The target is Immunity protein 50 of a polymorphic toxin system, from Bacillales.

Target sequence: MQFRDLVKEVGYEISFESISEPRVDGVTLSVIVNRSENATDLLIFPHPESKVTTFQIDFPNYITYSVVYDDYTVWKDDEIYEGESFRIYKKSNYLDYVKKSFRLDQHINHYSLACFEHHIDIISTDKPIVTDITL

Starting minibinder sequence: MDPEVKALLITLVKHQAQRPARRRLVPLGIEPSPDDPNIMELVGYFADDPDTIITVSVYISTDNLRLIEEAARERAAQ

All structures and binding outcomes here are computed predictions, not laboratory measurements.

## Round 1: T11R

What is the expected effect of T11R, in the binder's first helix?

Prediction: Much stronger binding than the starting design. Threonine rests against target L43 and E117. Arginine keeps the L43 contact and forms a salt bridge with E117, which probably drives the gain. This becomes the reference, the best design so far, on which new mutations are made and judged.

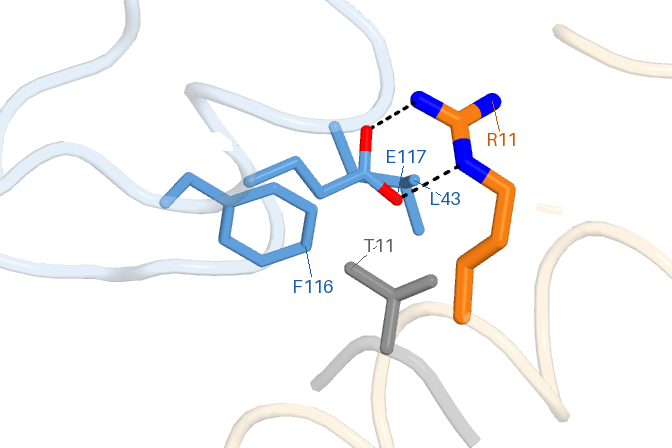
T11R beside target L43, F116 and E117, with the old side chain gray, the new one orange and target residues blue. Only one of the repeated predictions is pictured each time, with dashes for its possible hydrogen bonds; a bond that most other predictions lack is treated as absent in the text.

## Round 2: R75K

Weaker or stronger: the binder with R75K in its second helix?

Prediction: Neither, roughly. Lysine loses arginine's hydrogen bond to the target's L43 backbone, while binder N64 gains one to target N38. The lost bond may be minor or compensated. R75 stays.

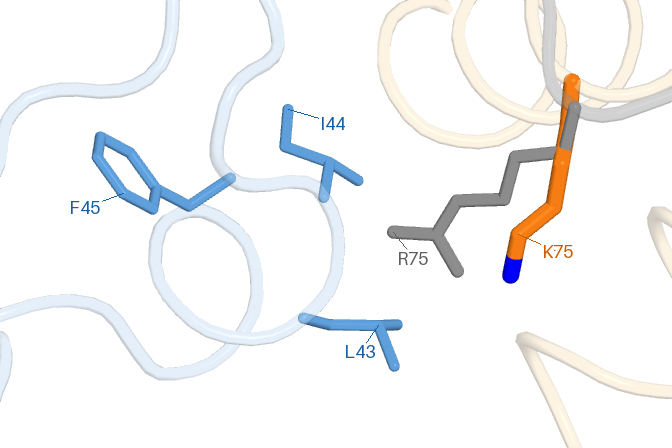
R75K near target L43, I44 and F45.

## Round 3: R11M+R22E+A71T

Does binding get worse or better with R11M+R22E+A71T?

Prediction: Worse, most likely. Methionine touches target L43, F116 and E117 but cannot form the salt bridge. The binder's loop residue 22 still meets target W75, and its second-helix residue 71 still meets target I44. The missing bridge is a plausible cause, though not isolated here. The reference stands.

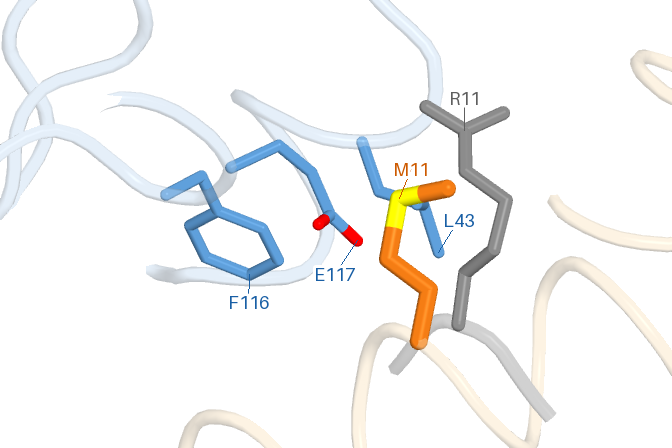
R11M beside target L43, F116 and E117.

## Round 4: R11F

True or false: R11F would cost the binder some binding.

Prediction: True, a great deal. Phenylalanine lies against target L43, F116 and E117, but offers the glutamate no opposite charge. Nonpolar contact apparently cannot replace the salt bridge, and R11 stays.

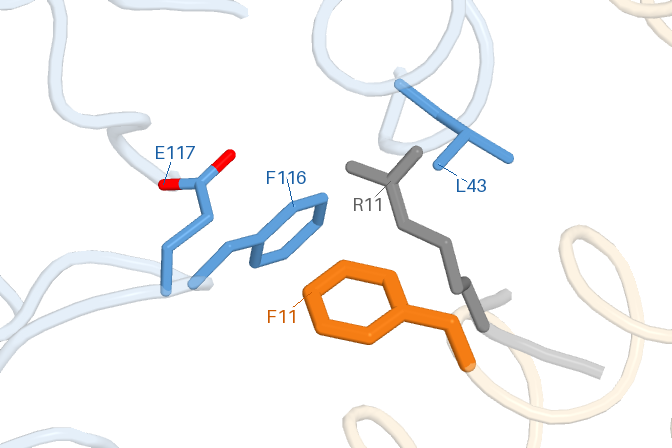
R11F against target L43, F116 and E117.

## Round 5: L8V+H15K+Q18Y

How is L8V+H15K+Q18Y, all in the first helix, expected to affect binding?

Prediction: It diminishes binding sharply. V8 retains contact with target L43. K15 trades histidine's hydrogen bond and packing with target E13 for a salt bridge to target D70. Y18 only grazes target D70 and D71, where glutamine made hydrogen bonds. Either polar loss could matter, and none of the mutations is kept.

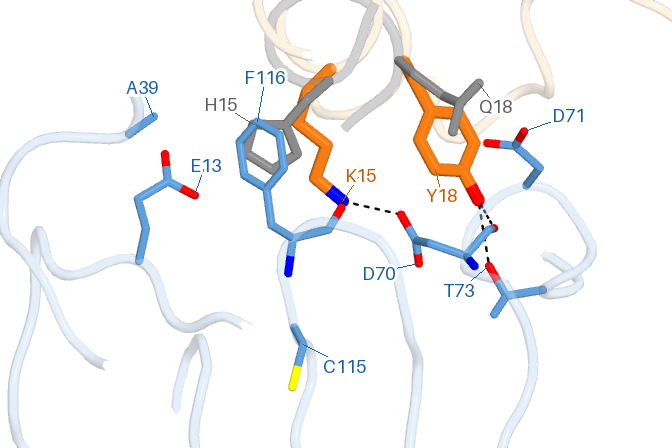
H15K and Q18Y among target E13, D70, D71, T73 and F116.

## Round 6: L12V

Is the binder weaker or stronger with L12V in its first helix?

Prediction: Weaker. Valine keeps leucine's contact with target A39 and adds target L43, so its own contacts do not explain the decline. Elsewhere, binder Q18 loses a hydrogen bond to target D71, while binder R24 gains one to that residue's backbone. L12 stays.

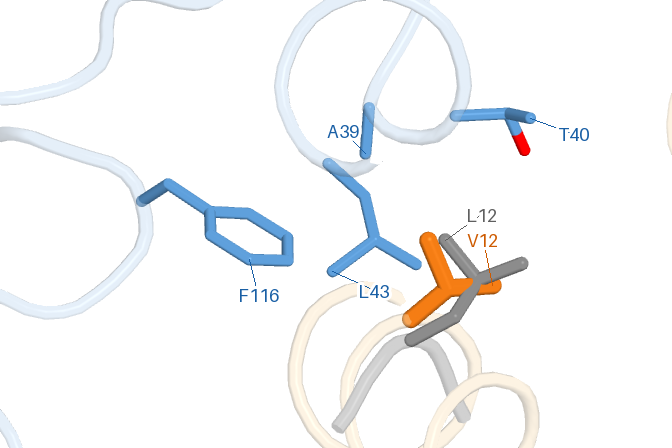
L12V near target A39, T40, L43 and F116.

## Round 7: Q16Y+N64D

Would Q16Y+N64D make binding worse or better?

Prediction: Better, most likely. In the first helix, Y16 reaches target A39, where glutamine had no lasting partner. In the second, D64 keeps asparagine's packing against target T40 and adds hydrogen bonds to target N38 and T40, both suitable donors for a carboxylate. Either mutation could be responsible, and both enter the reference.

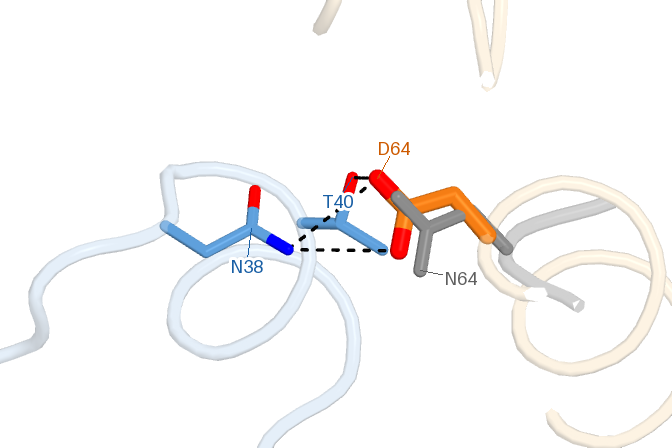
N64D beside target N38 and T40.

## Round 8: R11N

True or false: R11N would weaken binding.

Prediction: True, severely. Asparagine hydrogen-bonds to target E117, but the short, neutral side chain loses both the salt bridge and the contact with target L43. Polarity alone seems insufficient, and R11 remains.

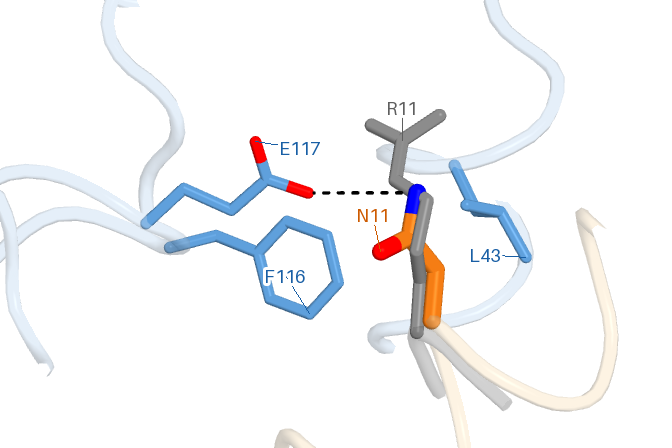
R11N near target L43, F116 and E117.

## Round 9: D2E+R11T+Y16M

What effect should we expect from D2E+R11T+Y16M?

Prediction: Greatly diminished binding. Binder loop position 2 has no stable target contact either way. T11 touches target L43, F116 and E117 without a salt bridge, and M16 loses tyrosine's contact with target A39. Round 1 implicates the return to threonine, though Y16M may contribute. The reference is unchanged.

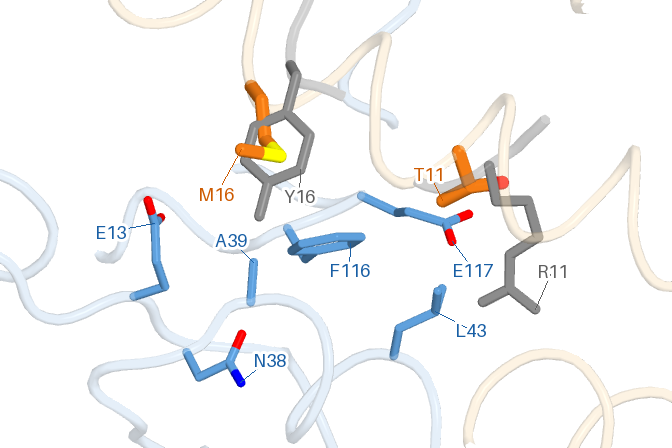
R11T and Y16M with target A39, L43, F116 and E117.

## Round 10: A71V

Weaker or stronger: the binder with A71V?

Prediction: Neither, to any clear degree. Valine preserves alanine's contact with target I44 and also reaches target H47. The larger side chain seems to fit without adding much, so A71 stays.

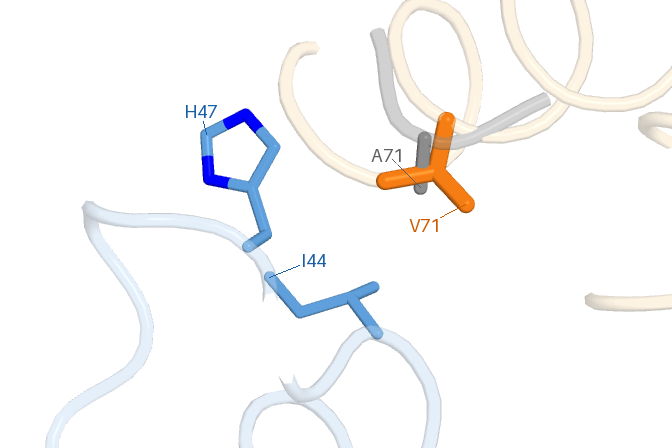
A71V beside target I44 and H47.

## Round 11: H15I+I68S+A71Y

Does binding worsen or improve with H15I+I68S+A71Y?

Prediction: It most likely becomes far worse. I15 still touches target F116 but loses histidine's hydrogen bond and packing with target E13. In the second helix, S68 only brushes target T40, whereas isoleucine sat against T40 and L43. Y71 keeps contact with target I44, but nearby binder E70 and R75 lose their hydrogen bonds to the target. No single cause can be separated, and the set is dropped.

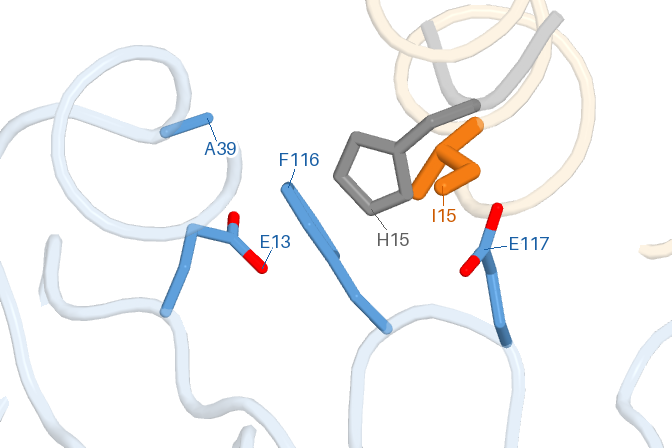
H15I among target E13, A39, F116 and E117.

## Round 12: L67V

True or false: L67V, in the second helix, would cost some binding.

Prediction: False; binding is about the same. Both side chains lie against target I44 and E49, suggesting that leucine's extra carbon contributes little. The reference keeps L67.

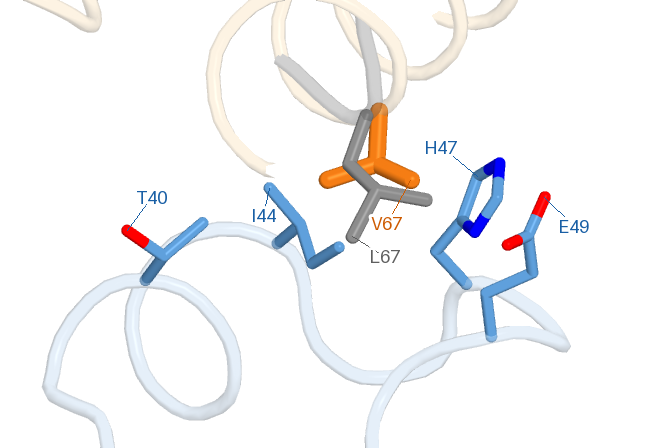
L67V near target T40, I44, H47 and E49.

## Round 13: R11P+L12M

What is R11P+L12M expected to do to binding?

Prediction: Reduce it greatly. Proline touches target E117 but loses the salt bridge and the contact with target L43. It may also distort the helix, since it lacks a backbone amide hydrogen. M12 keeps target A39 and adds L43, yet binder L8 and I68 both lose touch with L43. Neither mutation is kept.

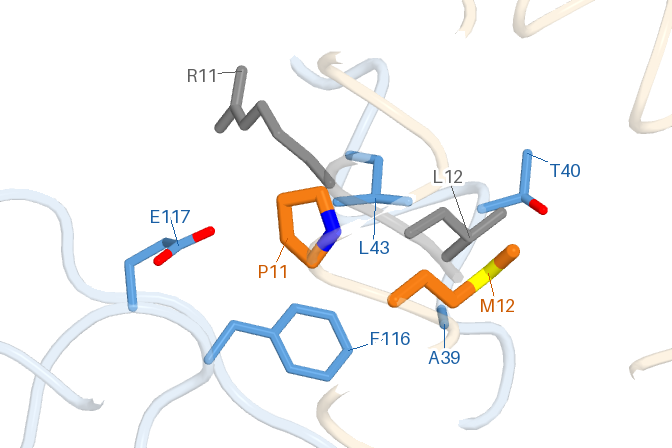
R11P and L12M beside target A39, L43, F116 and E117.

## Round 14: E74S

Does E74S, in the second helix, leave binding weaker or stronger?

Prediction: Much the same. Glutamate only skims target H47, and serine has no lasting contact, so there seems little to lose. Binder R19 switches its salt bridge from target E13 to D70. E74 stays.

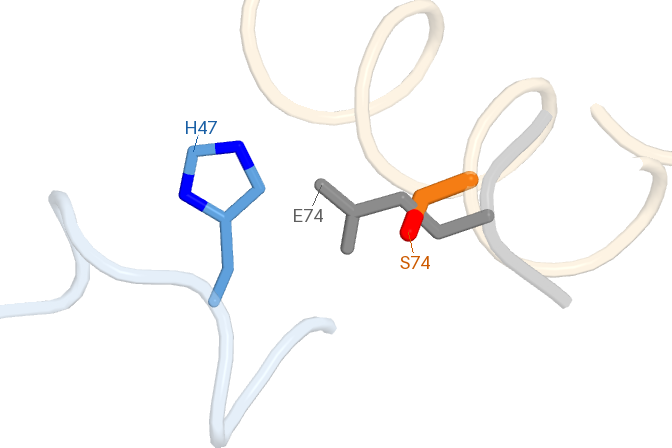
E74S near target H47.

## Round 15: P20E+S33N+L67R

Is binding worse or better with P20E+S33N+L67R?

Prediction: Better, most likely. R67 gives up leucine's contact with target I44 but still lies against target E49, adding a hydrogen bond to its backbone and a salt bridge to target D41. A long, positive side chain plausibly suits this acidic patch. Binder positions 20, in the first helix, and 33, in a loop, have no stable target contacts before or after, but could act indirectly. All three mutations join the reference.

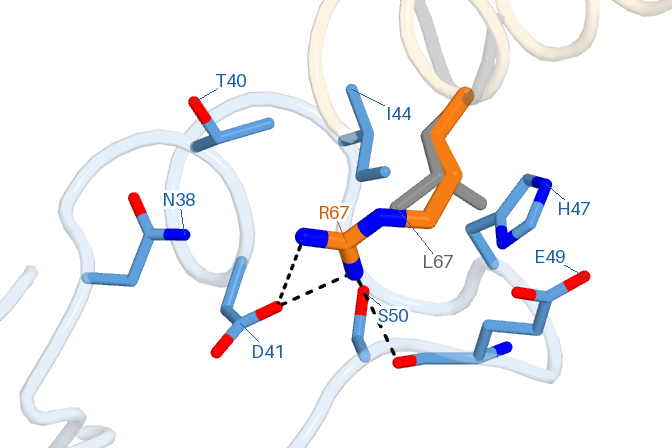
L67R among target D41, I44 and E49.

## Round 16: R67L+I68H

True or false: R67L+I68H would reduce binding.

Prediction: True, by a wide margin. Leucine regains target I44 but loses the salt bridge to target D41 and the hydrogen bond to the target's E49 backbone. H68 touches target T40 without isoleucine's contact with target L43. Lost charge pairing and lost nonpolar packing may both count. The reference stands.

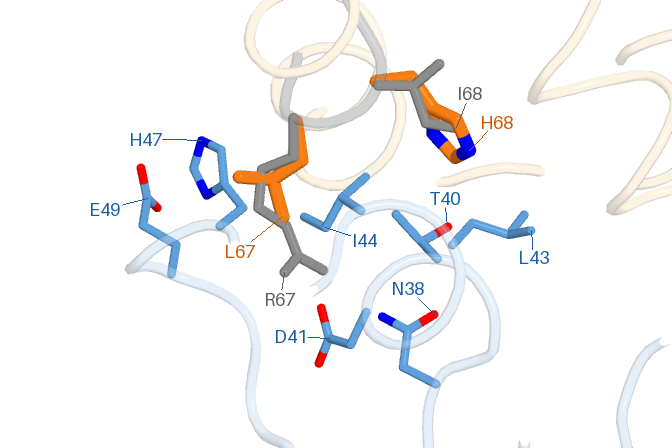
R67L and I68H with target T40, D41, L43, I44 and E49.

## Which design comes out best?

The round 15 design, carrying T11R+Q16Y+P20E+S33N+N64D+L67R, is predicted to bind far better than the start, and its interface is modelled with confidence.

Final sequence: MDPEVKALLIRLVKHYAQREARRRLVPLGIEPNPDDPNIMELVGYFADDPDTIITVSVYISTDDLRRIEEAARERAAQ

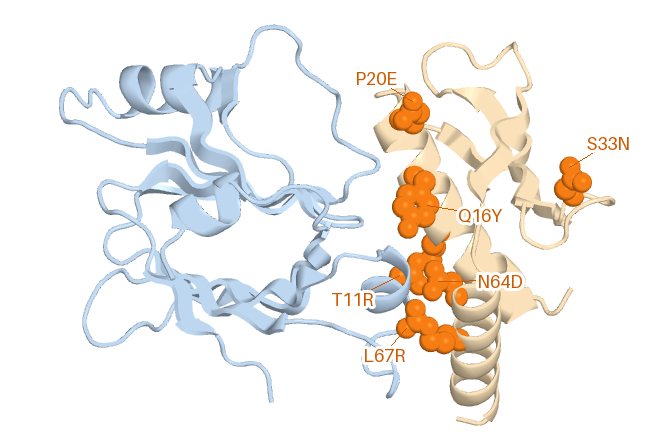
The final complex, with the target pale blue, the binder pale orange and side chains that differ from the start as orange spheres.

## What does this target want from a binder?

The predictions favor positive side chains facing the target's acidic residues, alongside nonpolar packing around target A39, L43 and I44. The clearest case is binder R11, which pairs with target E117 while touching L43. Every variant replacing it fares worse, whether with a nonpolar residue, a neutral polar one or proline.

On the binder's first helix, leucine is preferred to valine at 12. Evidence from combined mutations also supports H15 against target E13 and F116, and Y16 against target A39. On the second helix, similarly grouped evidence favors D64 accepting hydrogen bonds from target N38 and T40, R67 pairing with target D41, and nonpolar I68 against target T40 and L43.

Binder positions 71, 74 and 75 tolerate the single mutations tried, without benefit. The predictions argue against giving up the salt bridge at 11, histidine's contacts at 15 or the packing at 68, and extra contacts alone do not guarantee better modelled binding.